Binder design against the bacterial hydroxyphenylacetyl-CoA thioesterase PaaI

Target sequence: MTSETKASQTNQDLATACGQQMYNRDQAAQHMGIVVDGLAPGYAKLHMEIKPTMLSGHNFGHGGVTFLLADTAFAYACNSHNVANVAHTCTITFSRPVNLGDTLTAVAQEAYKASKTGLYDVEITNQQGKTVAYFRGHSYSLNRPVLESSDA

Starting minibinder: MRYRVQQVFLLKDGKPPVRSSIRTEKQVRKLLAKYGVTDEDIDDGVVSVPPNKHTPYKNASRVIIIWRRIKN

Co-folded model of the target and the binder:
Amino acid sequence: MTSETKASQTNQDLATACGQQMYNRDQAAQHMGIVVDGLAPGYAKLHMEIKPTMLSGHNFGHGGVTFLLADTAFAYACNSHNVANVAHTCTITFSRPVNLGDTLTAVAQEAYKASKTGLYDVEITNQQGKTVAYFRGHSYSLNRPVLESSDA
Amino acid sequence: MRYRVQQVFLLKDGKPPVRSSIRTEKQVRKLLAKYGVTDEDIDDGVVSVPPNKHTPYKNASRVIIIWRRIKN
Repeated sequence: MTSETKASQTNQDLATACGQQMYNRDQAAQHMGIVVDGLAPGYAKLHMEIKPTMLSGHNFGHGGVTFLLADTAFAYACNSHNVANVAHTCTITFSRPVNLGDTLTAVAQEAYKASKTGLYDVEITNQQGKTVAYFRGHSYSLNRPVLESSDA
Repeated sequence: MRYRVQQVFLLKDGKPPVRSSIRTEKQVRKLLAKYGVTDEDIDDGVVSVPPNKHTPYKNASRVIIIWRRIKN
């Protein structure tokens, strides 16, 4: 119990540190108003409000905006272990329209992790808890940490 | 033997400061002991501990110490 609790807290703290560094540098997420709600090993929960500048020519929330939110959640989840990862392949299925003023929540969860690759599922829901999209990302690991020395 | 050591200073919010160094086994054990971590297998490891008077950032809420053995 005690050793398992210490390992769990260590991994949680590491995920928190990695996500804080990434969000600090994430100009795209900050510009879009993406908020980080939760971070854990292999996990990220984010939300974003759909603003008028995010509408398509059909006056729905632009699918590319939904993709960006999902991709951001995927990035934080796959970088949560202090091993830098980049996206290899990402797919999205749009299941429900997105409207102006919607609050979208993306939850990324690690389904599988090997030394070089990982698989992450992201579910995007609206403020009514209805799924608007499913995203699957395949990560590719780089041979370096996410956390880098702060000072020169 | 030598280790790559990172000290990550978790804050309430904002980018966590990170210090990196190369240390001998004895130096790694001394660092861990300052935070009450003893009897660790000195292979690759990571721990998260509360800050104390040795912590260089007084606003840190946690200190994460990561060590990886350098192989020749």

Nothing was measured in a laboratory, so every structure and outcome here is a computer prediction.

The first design was L11Q + D13E. The binder's Leu11, in its first strand, and Asp13, in the following loop, each only grazed target Gln20. Predicted binding was flat. Gln11 made a backbone hydrogen bond to Gln20 and Glu13 stayed at the fringe, apparently adding little. The starting sequence remained the parent, the best design so far.

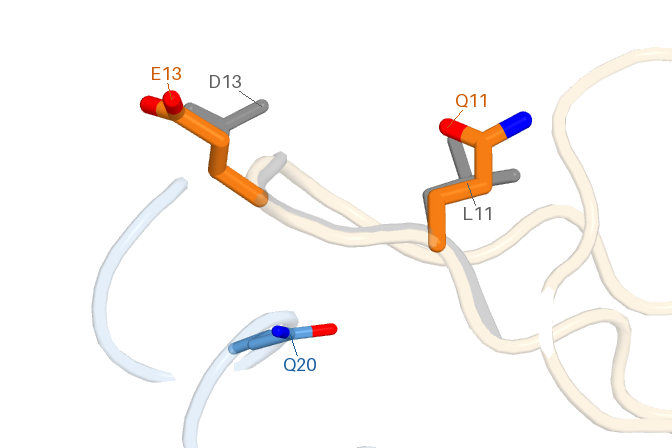
L11Q + D13E near target Gln20, with old side chains in gray, new ones in orange and target residues in blue. Only one of the repeated predictions is pictured each time, with dashes for its possible hydrogen bonds; the discussion ignores those that don't recur across predictions.

V18Q + R68K changed the second and fourth strands. Val18 had rested against target Leu147, Glu148 and Ser149 and hydrogen-bonded through its backbone to Ser150, while Arg68 had no lasting contact. The change helped predicted binding, and this became the parent. Gln18 kept only the Leu147 contact but hydrogen-bonded to target Gln21, and Lys68 stayed off the interface. Elsewhere, binder Val46 gained target Leu14, while binder Gln6 and Lys15 lost target Asn82 and Gln21, respectively. The longer, polar Gln18 may have bridged the target's helix and loop, though neither mutation was tested alone.

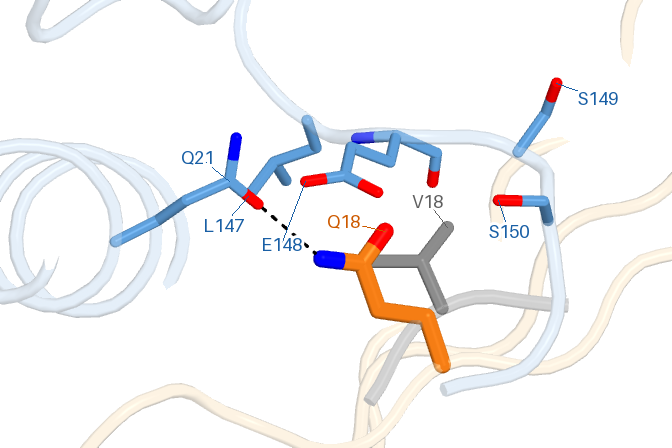
V18Q with target Gln21 and Leu147 through Ser150.

D44E lengthened a binder loop residue that had no regular contact with the target. With it applied, binding was presumably maintained. Glu44 kept the same charge and also stayed clear of the target, and the parent stood.

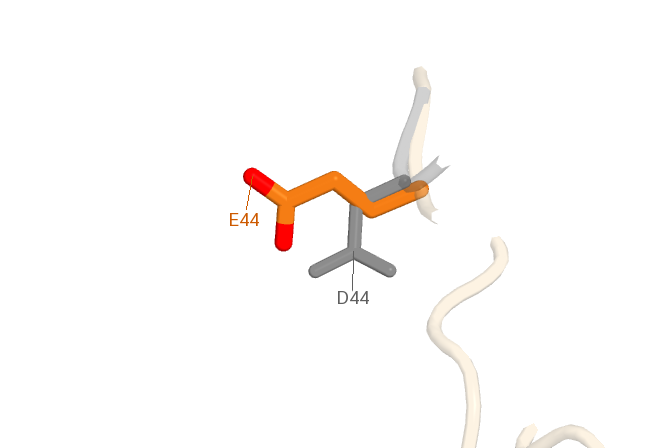
D44E, with no target residue near enough to draw.

V46T altered the third strand, where Val46 packed against target Thr10 and Leu14. Predicted binding was sharply down. Thr46 reached the same residues, although binder Pro16 lost touch with target Gln21. Threonine has valine's shape with a hydroxyl in place of a methyl, so the likely cost was a polar group pressed against a nonpolar patch.

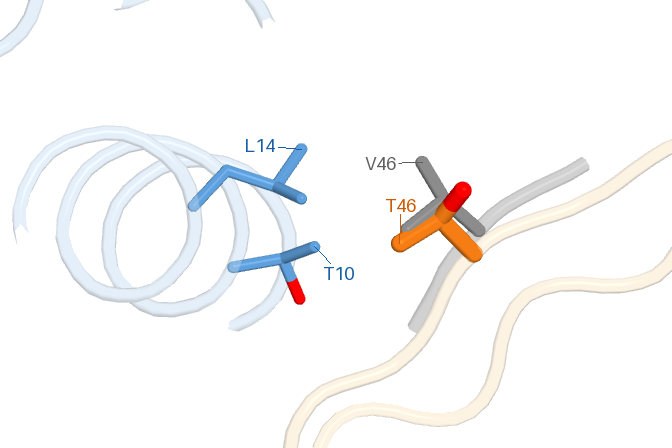
V46T against target Thr10 and Leu14.

Next came L10K + K15L. Binder Leu10 lay on target Asp13, Thr16 and Ala17, and Lys15, in a loop, touched target Asn24 close to the similarly charged Arg25. The pair badly hurt predicted binding, and no reliable bound arrangement emerged. Putting a charge where leucine had covered the helix may have outweighed any relief of repulsion, but the two effects could not be separated.

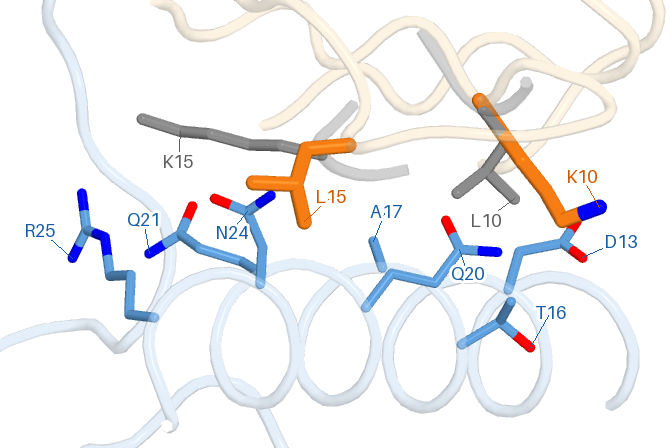
L10K + K15L laid onto the parent's pose, with target residues including Asp13, Thr16, Ala17, Asn24 and Arg25.

R19M replaced a second-strand arginine that just brushed target Asp151. Binding was expected to be reduced. Met19 made no persistent contact, while binder Lys15 regained target Gln21. A loose attraction to the aspartate may have been lost, but the contacts did not clearly explain the drop.

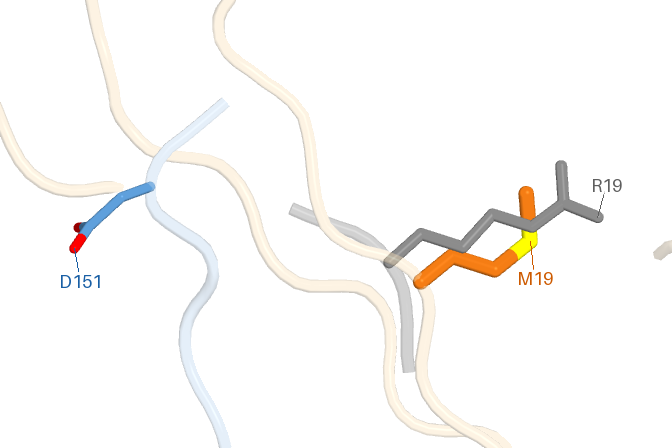
R19M near target Asp151.

S48H + R62H changed the third and fourth strands. Binder Ser48 touched and hydrogen-bonded to target Thr10 and Asp13, while Arg62 lay against target Gln9 and Asp13 and formed a salt bridge with the latter. Predicted binding was far down, with no dependable placement on the target. Histidine is bulkier than serine, and shorter than arginine and mostly uncharged, so either mutation could have disrupted the bonds around Asp13.

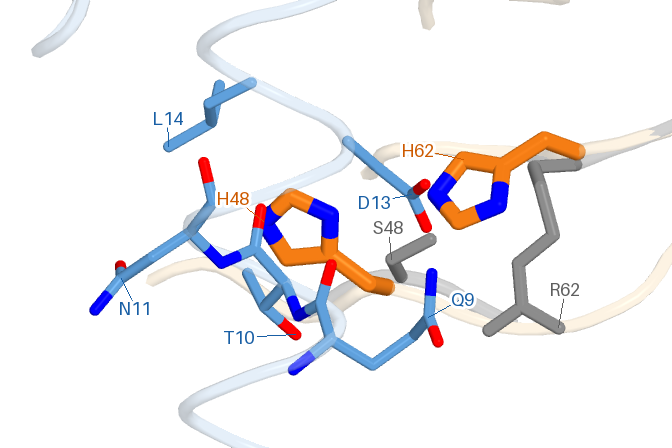
S48H + R62H laid onto the parent's pose, with target Gln9, Thr10, Asn11, Asp13 and Leu14.

F9Y + L10I altered neighbors in the first strand. Phe9 had no stable target contact, and Leu10 covered target Asp13, Thr16 and Ala17. The change hurt modelled binding severely and left the binder's position uncertain. No contacts were available to explain so large a loss from two conservative mutations, and the parent was kept.

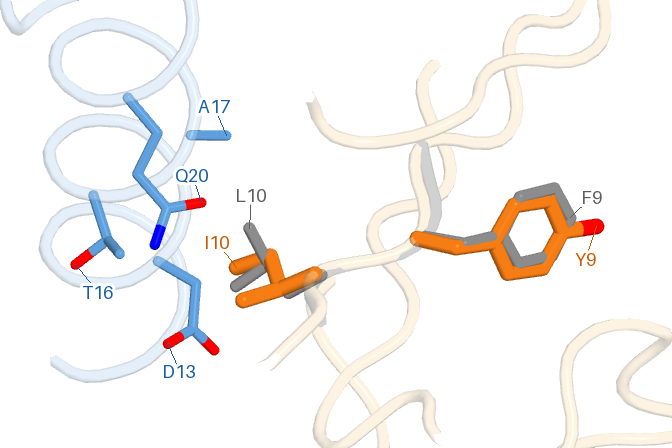
F9Y + L10I with target Asp13, Thr16, Ala17 and Gln20.

P16V replaced a loop proline that sat against target Ala17, Gln20 and Gln21. With it applied, binding was presumably enhanced, and the design became the parent. Val16 kept Ala17 and Gln20. Binder Gly14 gained a backbone hydrogen bond to target Asn24, while Lys15 left both Asn24 and the repelling Arg25. Removing the proline ring probably let the loop settle better while retaining nonpolar contact.

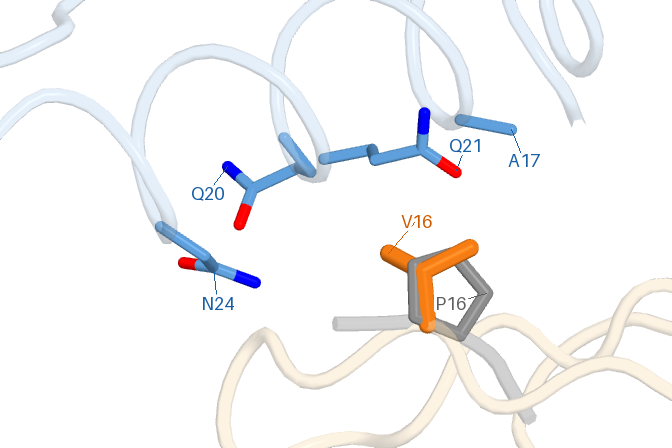
P16V with target Ala17, Gln20, Gln21 and Asn24.

V8S changed a first-strand valine that packed against target Leu147. Predicted binding was down. Ser8 hardly reached the leucine, suggesting that a small polar side chain could not replace the hydrophobic contact.

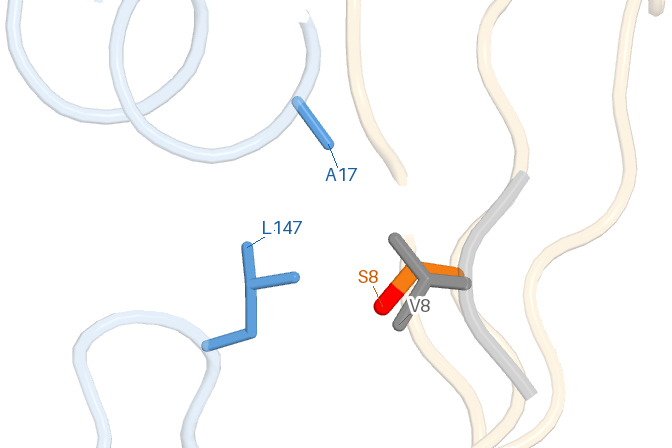
V8S with target Ala17 and Leu147.

In Q18V + V46I, the outgoing Gln18 had touched target Leu147 and hydrogen-bonded to Gln21 and the Glu148 backbone, and Val46 had lain on target Thr10 and Leu14. The change was neutral for predicted binding, so the parent stayed. Val18 returned to Leu147 through Ser150, and Ile46 kept both partners. Binder Gln6 gained target Asn82 and Pro145, and the Val16 backbone bonded to target Gln21. Meanwhile, binder Leu10 and Arg62 packed less against target Asp13, and Ile64 lost target Leu14. These shifts may have cancelled, and glutamine did not appear indispensable at position 18.

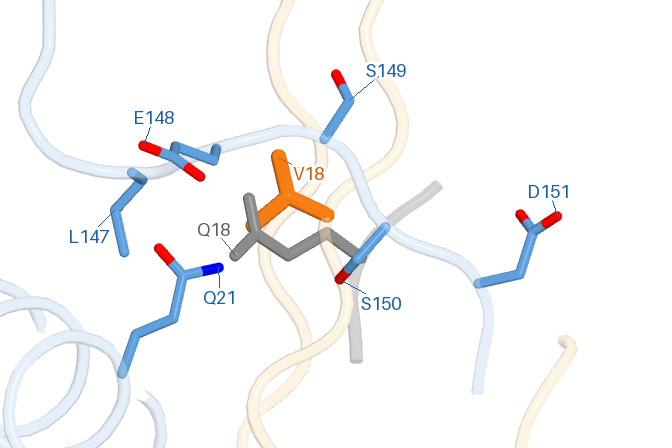
Q18V with target Gln21 and Leu147 through Asp151.

V46I + R62H combined the mutation over target Thr10 and Leu14 with replacement of the arginine that paired with target Asp13. Binding was expected to be greatly reduced. Ile46 held its contacts and His62 still touched Asp13, but the salt bridge was gone and binder Ile64 again lost target Leu14. Since Ile46 had been tolerated alongside Val18, the missing salt bridge was the likelier cause, though it was not isolated.

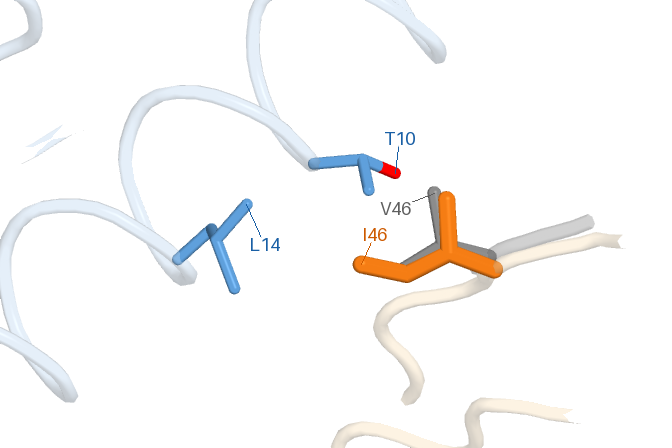
V46I against target Thr10 and Leu14.

I64N changed a fourth-strand isoleucine lying across target Asp13 and Leu14. Predicted binding was steeply down, and no trustworthy complex was found. Asparagine is polar and less suited to strands, so it probably removed hydrophobic cover from Leu14 and may have weakened the sheet.

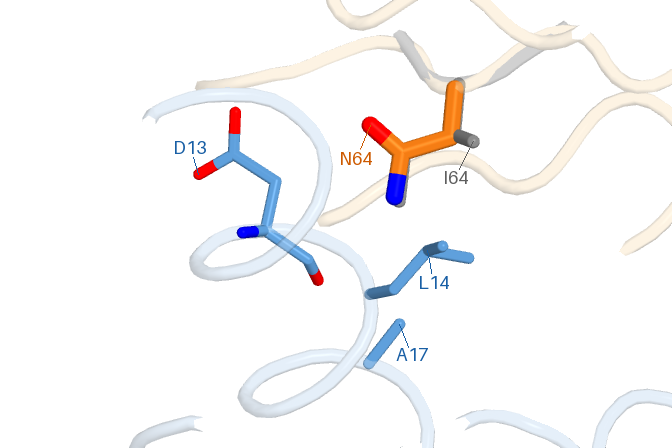
I64N laid onto the parent's pose, with target Asp13, Leu14 and Ala17.

R19P + E40Q replaced binder Arg19, which had no steady contact in this parent, and Glu40, a loop residue salt-bridged to target Lys6. The pair did heavy damage to predicted binding, leaving no convincing placement. Proline lacks a backbone NH and could have distorted the second strand, while glutamine cannot form the salt bridge. Either or both may have been responsible.

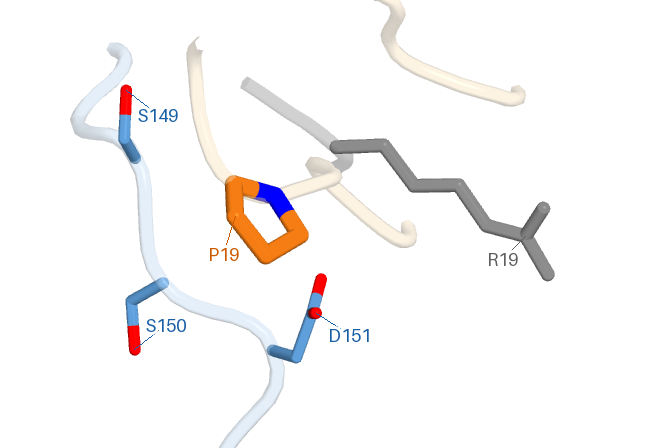
R19P laid onto the parent's pose, with target Ser149, Ser150 and Asp151.

L10M + R62K changed the leucine over target Asp13, Thr16 and Ala17 and the arginine paired with Asp13. With both applied, binding was presumably reduced. Met10 kept its partners, and Lys62 kept the salt bridge but no longer packed against Asp13. Binder Val16 lost target Ala17, and Val46 lost target Leu14. The two flexible side chains may have seated the binder less snugly, although their separate contributions were unknown.

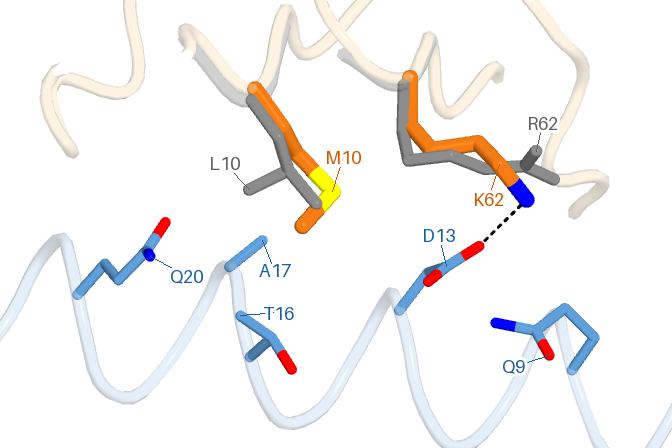
L10M + R62K with target Gln9, Asp13, Thr16, Ala17 and Gln20.

L10I, on its own, replaced the same leucine over target Asp13, Thr16 and Ala17. Predicted binding was flat, and the parent was retained. Ile10 covered the same residues, as might be expected of a similarly sized hydrophobe. This cast suspicion on F9Y, or on the combination, for the earlier F9Y + L10I loss, although the parents differed.

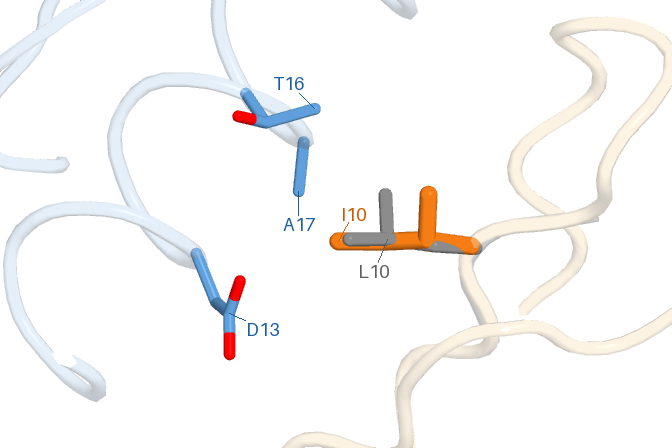
L10I against target Asp13, Thr16 and Ala17.

The best design overall carried P16V + V18Q + R68K. It had a confidently modelled interface and was predicted to bind far better than the start.

Final sequence: MRYRVQQVFLLKDGKVPQRSSIRTEKQVRKLLAKYGVTDEDIDDGVVSVPPNKHTPYKNASRVIIIWKRIKN

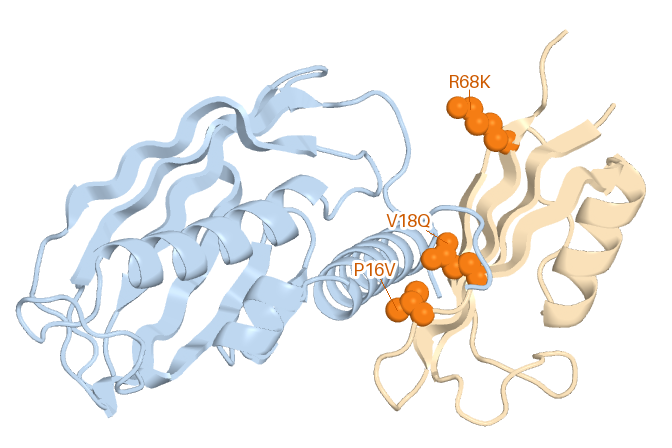
The final complex, with the target in pale blue, the binder in pale orange and side chains that differ from the start as orange spheres.

Taken together, the predictions favored a binder sheet laid along the target helix from Lys6 to Asn24, with a second hold on the loop around Leu147. They favored hydrophobic side chains at binder positions 46 and 64 over target Leu14, valine at 8 against target Leu147, and leucine or isoleucine at 10 over target Thr16 and Ala17. Target Asp13 was best served by a small hydrogen-bonding serine at 48 and a salt-bridging arginine at 62, and binder Glu40 complemented target Lys6, though these three were only changed in pairs with other mutations. Valine was preferred to proline at 16, and position 18 accepted glutamine or valine.

The predictions disfavored polar side chains at binder positions 8, 46 and 64, even one as close in shape as threonine is to valine. Designs with lysine at 10, histidine at 48, histidine or lysine at 62, or tyrosine at 9 also fared poorly, each in combination with another mutation. Both replacements of Arg19 came with predicted losses, so even that lightly contacting residue appeared worth keeping.